Side-chain swaps in a nanobody against an acetyltransferase

Target acetyltransferase: MTTERDKMLAGQLYDASDAELKTARKQAREKIRNFNQEVVDTKRTELLKSWLGSTGENIYIEPHFACDYGTNIHVGENFYANFNCTMLDVCEIRIGKNAMLGPNVQLLTPLHPLDAEERIAGLEYGAPITIGDNVWIGGGAIILPGVKLGNNVVVGAGAVVTKSFGDNVVIAGNPARVIKRIDNEMGEI

Starting nanobody (VHH): QVQLQESGGGLVQAGGSLRLSCTTSGFTLSELAVSWFRQAPGEEREFVGAIFIETETTYYADSVKGRFTISRDNAKNTFYLQMNSLKTEDTAVYYCAARGRLPGTLLASRYWGQGTQVTVSS

The site consisted mostly of target loops, including Gly11 to Leu13, Pro110 to Leu114, Tyr125 to Pro128 and Leu144 to Lys148, which offered both nonpolar side chains and backbone groups for hydrogen bonding. The nanobody met it with its three binding loops (CDR1, CDR2 and CDR3) and part of its framework. Numbering is sequential along each chain and follows no antibody scheme. All structures and effects on binding were computed, not measured. Each candidate was made from the best design so far, the incumbent, and compared with it.

The first candidate combined L102H and A108L in CDR3, and its predicted binding was far weaker. Leu102 had rested against target Leu114, while Ala108 touched target Leu111 and Tyr125 and formed backbone hydrogen bonds with His112 and Leu114. The variant could not be placed reliably. A leucine may crowd that close backbone pairing, though either swap could be responsible.

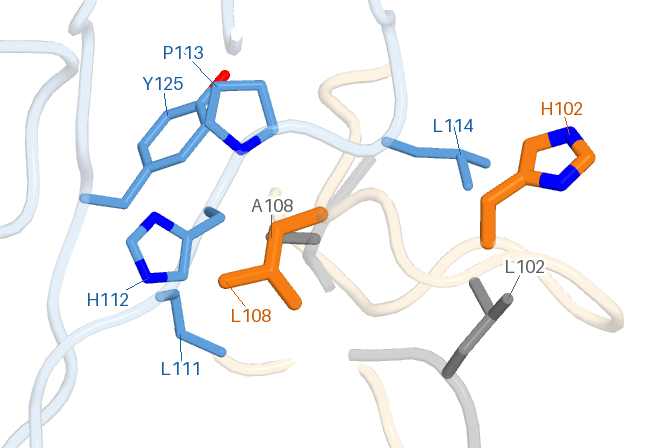
A108L and L102H are overlaid on the earlier pose near target Leu111, His112, Leu114 and Tyr125, with old side chains gray, new ones orange and target residues blue. Here and below, any dashes link polar atoms that lie close in one sampled model; the description keeps to bonds found in a majority of the models.

S35R in CDR1 with R110L in CDR3 underperformed in silico. Position 35 traded a hydrogen bond to target Gln12 for bonds to the backbone of Ala10 and Gly11. Arg110 had formed a salt bridge with target Glu118, whereas the uncharged leucine found no lasting partner. Binder Tyr59 also lost its hydrogen bond to target Leu9, so the cost may have been spread over several positions.

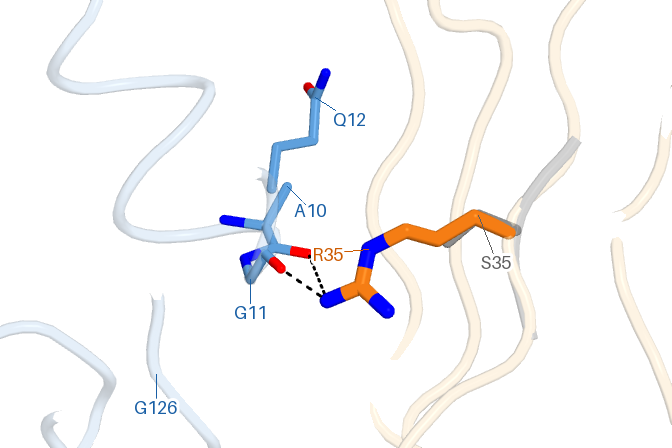
S35R is shown beside target Ala10, Gly11 and Gln12.

R101K in CDR3 was predicted to weaken binding. Arginine had lain against target Leu111, Leu144 and Pro145 and hydrogen-bonded to the backbone of Pro145 and Thr162. Lysine retained only the Leu111 and Thr162 contacts. It preserved the charge but apparently could not stand in for arginine's broad guanidinium group.

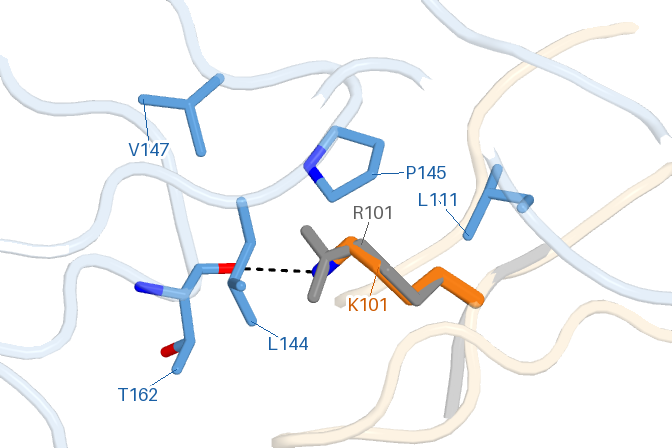
R101K is shown among target Leu111, Leu144, Pro145 and Thr162.

With R101W and L107N, both in CDR3, predicted binding was much weaker. Besides replacing Arg101 with a rigid ring system, this candidate put a polar amide where Leu107 had packed against target His112 and Leu114. No dependable pose emerged to distinguish the effects.

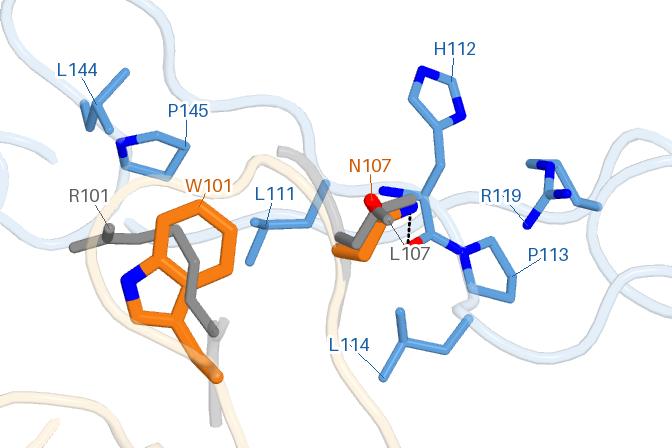
R101W and L107N appear with target Leu111, His112, Leu114 and Pro145.

T57I in CDR2 with R101I in CDR3 outperformed the starting design in silico, and both swaps were carried forward. Thr57 had lacked a stable contact, but Ile57 reached target Pro128. Ile101 kept only the contact with target Leu111, giving up arginine's hydrogen bonds. Nonpolar packing on the proline ring may have helped, as may removing a charge beside a leucine, but neither swap was tested alone.

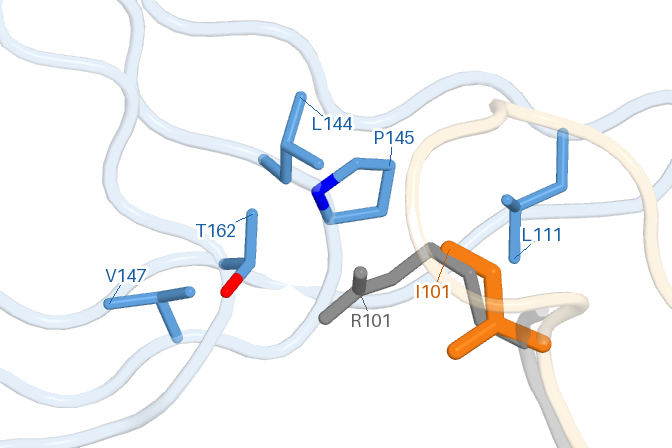
R101I is shown with target Leu111, Leu144, Pro145 and Thr162.

S30D in CDR1 was predicted to strengthen binding and joined the incumbent. Neither serine nor aspartate made a persistent contact with the target, so the contacts do not explain the gain.

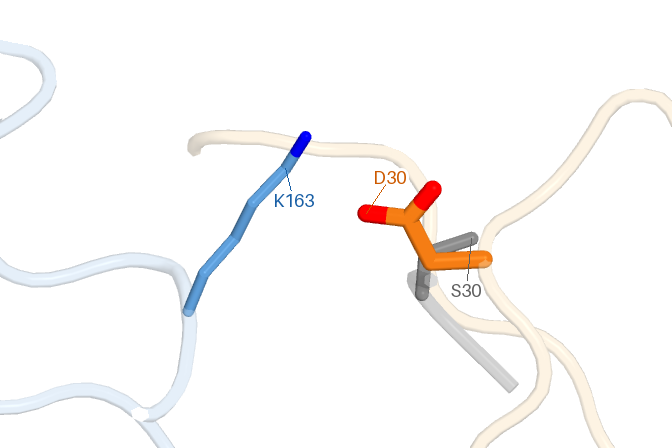
S30D is drawn with target Lys163.

L32W, also in CDR1, underperformed by a wide margin in silico. Leu32 had sat against target Ala127, while tryptophan held no consistent contact, and binder Thr55 lost its packing against target Thr130. The large ring may have shifted the nanobody, since binder Asp62 also came near the like-charged target Asp6.

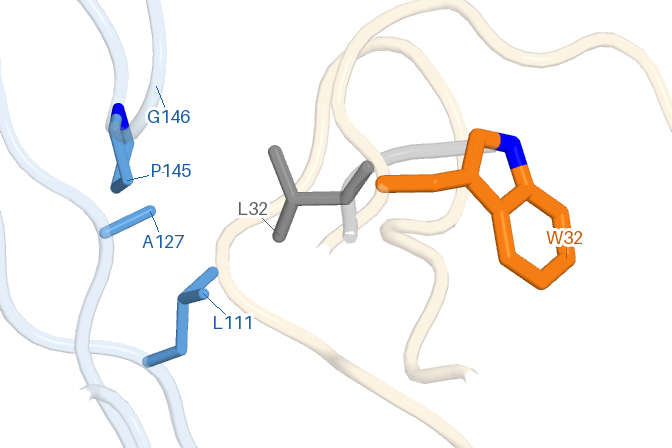
L32W appears with target Leu111, Ala127, Pro145 and Gly146.

Pairing L32F in CDR1 with T55I in CDR2 made predicted binding far weaker. Leu32 had touched target Ala127 and Thr55 had touched target Thr130, but the new arrangement was too uncertain to read. A poor fit for aromatic rings at position 32 would agree with L32W, although T55I may have contributed.

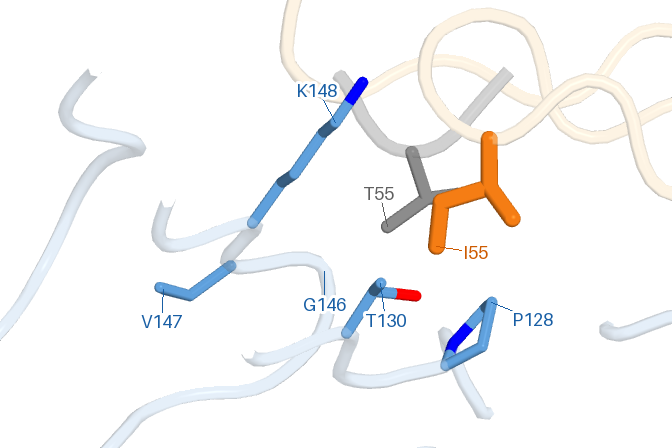
T55I is shown near target Pro128, Thr130 and Gly146.

A108W in CDR3 was predicted to weaken binding greatly, and the model found no trustworthy pose. Alanine had fitted against target Leu111 and Tyr125 while its backbone paired with His112 and Leu114. Such pairing holds two chains close together, probably leaving room for a methyl group but not an indole ring.

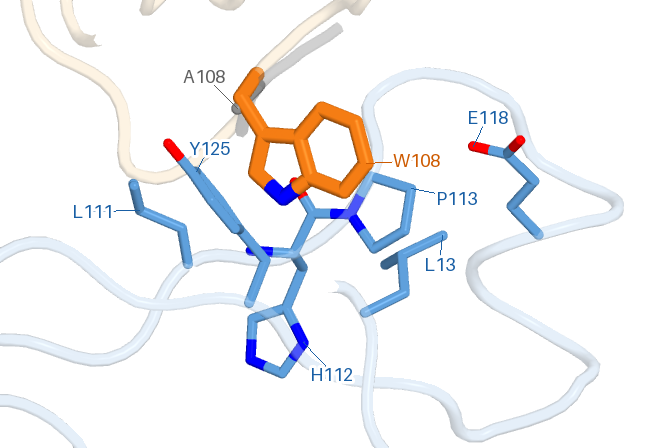
A108W is shown among target Leu111, His112, Pro113 and Tyr125.

The CDR3 swaps G104L and A108I together underperformed heavily in silico. Gly104 had only grazed target Leu144 and Thr162, and the new contacts could not be established. Losing a flexible glycine may have mattered, but isoleucine, like leucine and tryptophan before it, also added bulk where Ala108 met the target backbone.

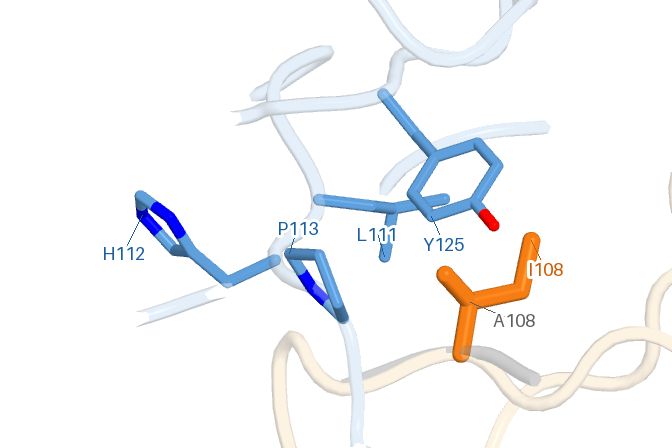
A108I appears beside target Leu111, His112, Pro113 and Tyr125.

Predicted binding was far weaker with R110W in CDR3. In this incumbent, Arg110 only brushed target Gln12, Leu13 and Tyr125, and tryptophan made similarly faint contact with Gly11, Gln12 and Tyr125. These small differences do not account for so large a loss.

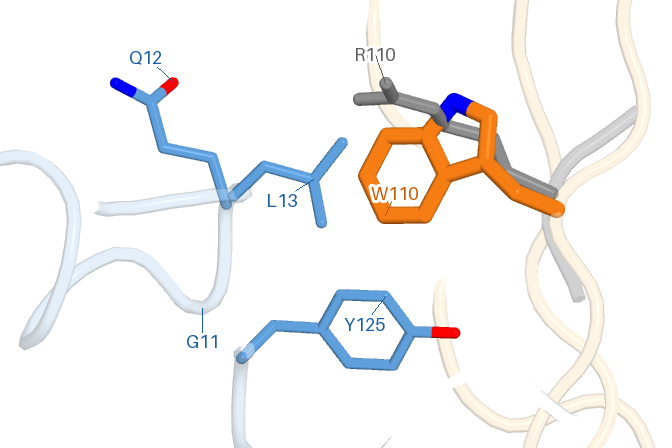
R110W is drawn with target Gly11, Gln12, Leu13 and Tyr125.

L102K in CDR3 gave much weaker predicted binding. Leu102 had been in only glancing contact with target Leu114, and the lysine variant had no well-defined placement. A charge may be unwelcome beside that nonpolar residue, or leucine may help shape the binder's own loop.

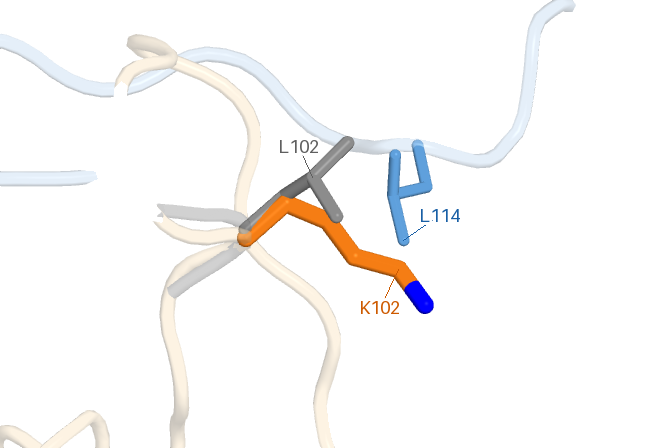
L102K is shown with target Leu114.

A candidate carrying F52I in CDR2 and L107N in CDR3 underperformed severely in silico. The Phe52 ring had spanned target Ala10, Gly11, Ala127 and Pro128, and Leu107 had covered target His112 and Leu114. Both swaps reduced nonpolar surface, and no reliable complex resulted. Because L107N again came with another swap, its own cost remained unknown.

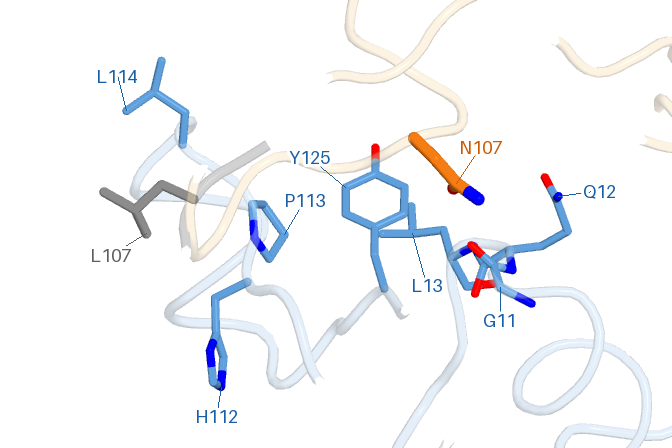
L107N is overlaid on the earlier pose near target His112, Pro113 and Leu114.

S109Y in CDR3 was predicted to weaken binding sharply. Ser109 had scarcely reached target Leu114, and the variant's pose was unresolved. A large ring next to Ala108 could plausibly disturb the backbone pairing there.

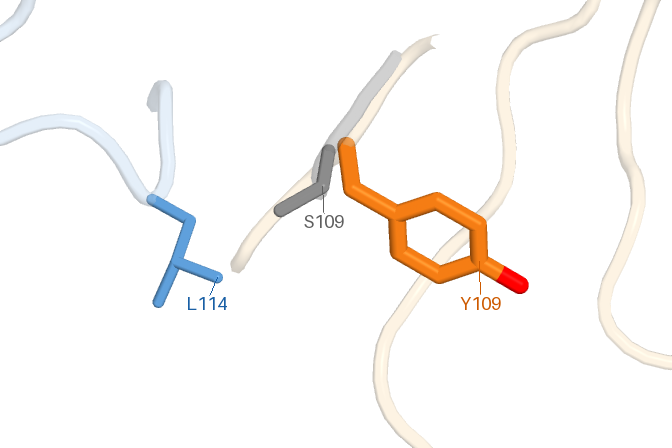
S109Y appears beside target Leu114.

With I57T in CDR2 and G104V in CDR3, predicted binding was far weaker. The first swap removed the isoleucine that lay on target Pro128, and the second added a branched side chain near target Leu144 and Thr162. Either could have hurt, and the model offered no credible pose to inspect.

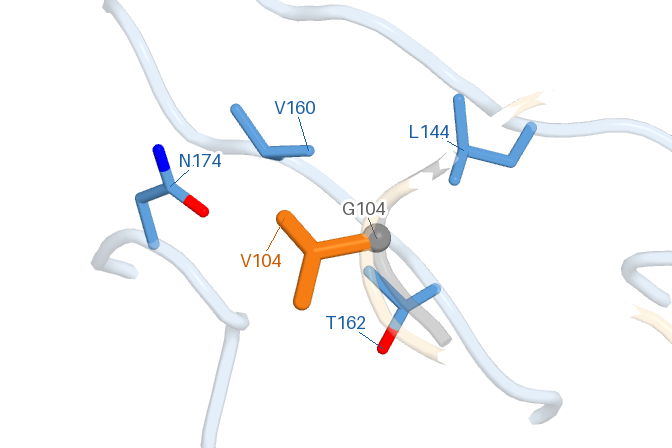
G104V is shown with target Leu144, Val160, Thr162 and Asn174.

R99L in CDR3 made predicted binding far stronger, and this candidate became the incumbent. Arg99 had hydrogen-bonded to the backbone of target Gly11 and Gly126 and leaned on Tyr125, whereas leucine kept just the tyrosine contact. Elsewhere, binder Phe37 now packed against target Gln12, and binder Arg110 hydrogen-bonded to Gln12 and settled against Tyr125. Binder Leu32, Ser35 and Ala108 lost contacts with target Ala127, Gln12 and Tyr125, respectively. Arginine's hydrogen bonds may not have repaid the cost of taking its charge out of water, and a compact leucine may have let its neighbors seat better.

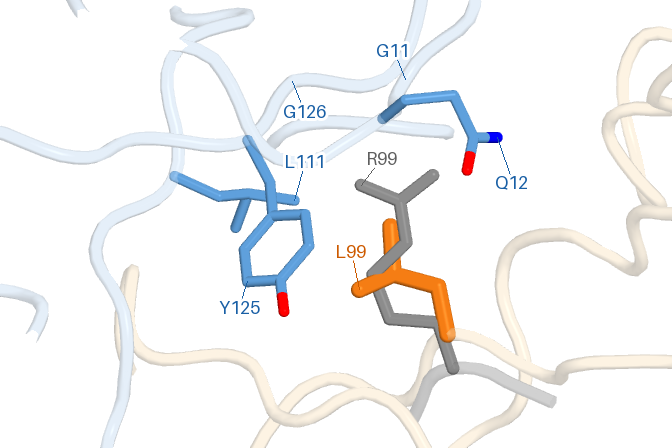
R99L is shown among target Gly11, Gln12, Tyr125 and Gly126.

T55M in CDR2 left predicted binding essentially unchanged and was not kept. Methionine retained threonine's contacts with target Pro128 and Thr130 and extended to Gly146, but binder Ile57 lost its hold on Pro128. The gain and loss may have offset each other.

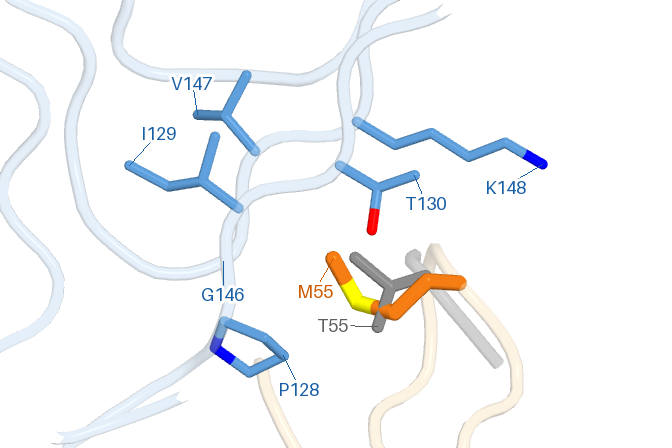
T55M appears with target Pro128, Thr130 and Gly146.

The best design overall carried S30D, T57I, R99L and R101I. Its interface was modelled with confidence, and its predicted binding was far stronger than that of the start.

Final nanobody: QVQLQESGGGLVQAGGSLRLSCTTSGFTLDELAVSWFRQAPGEEREFVGAIFIETEITYYADSVKGRFTISRDNAKNTFYLQMNSLKTEDTAVYYCAALGILPGTLLASRYWGQGTQVTVSS

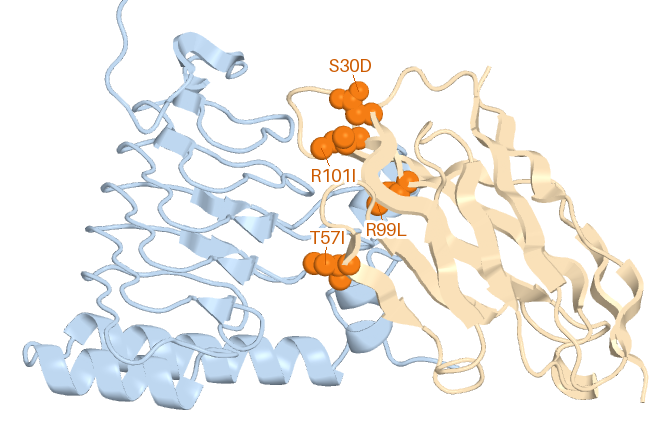
The whole final complex is shown with the target pale blue, the binder pale orange and the side chains that differ from the start as orange spheres.

For this target, the predictions favor a CDR3 that pairs its backbone with the target's and surrounds that pairing with nonpolar side chains. Binder Leu106 and Ala108 supplied the hydrogen bonds to the target's His112 to Leu114 stretch, with Leu107 packed alongside. Position 108 appears to need a small residue, position 99 a leucine rather than an arginine against target Tyr125, and position 110 an arginine able to reach target Gln12. Isoleucines at 57 and 101, on target Pro128 and Leu111, were favored as a pair. The binder's aromatic Phe37, Phe47, Phe52 and Tyr59 covered target Leu9 to Gln12, its Glu54 bonded to target Ser164, and its Asp30 helped without a clear contact.

The predictions argue against lysine at binder positions 101 and 102, and against large aromatic rings at 32, 108, 109 and 110. Gly104 and Leu107 seem safest left in place, although the evidence for both came only from combined swaps.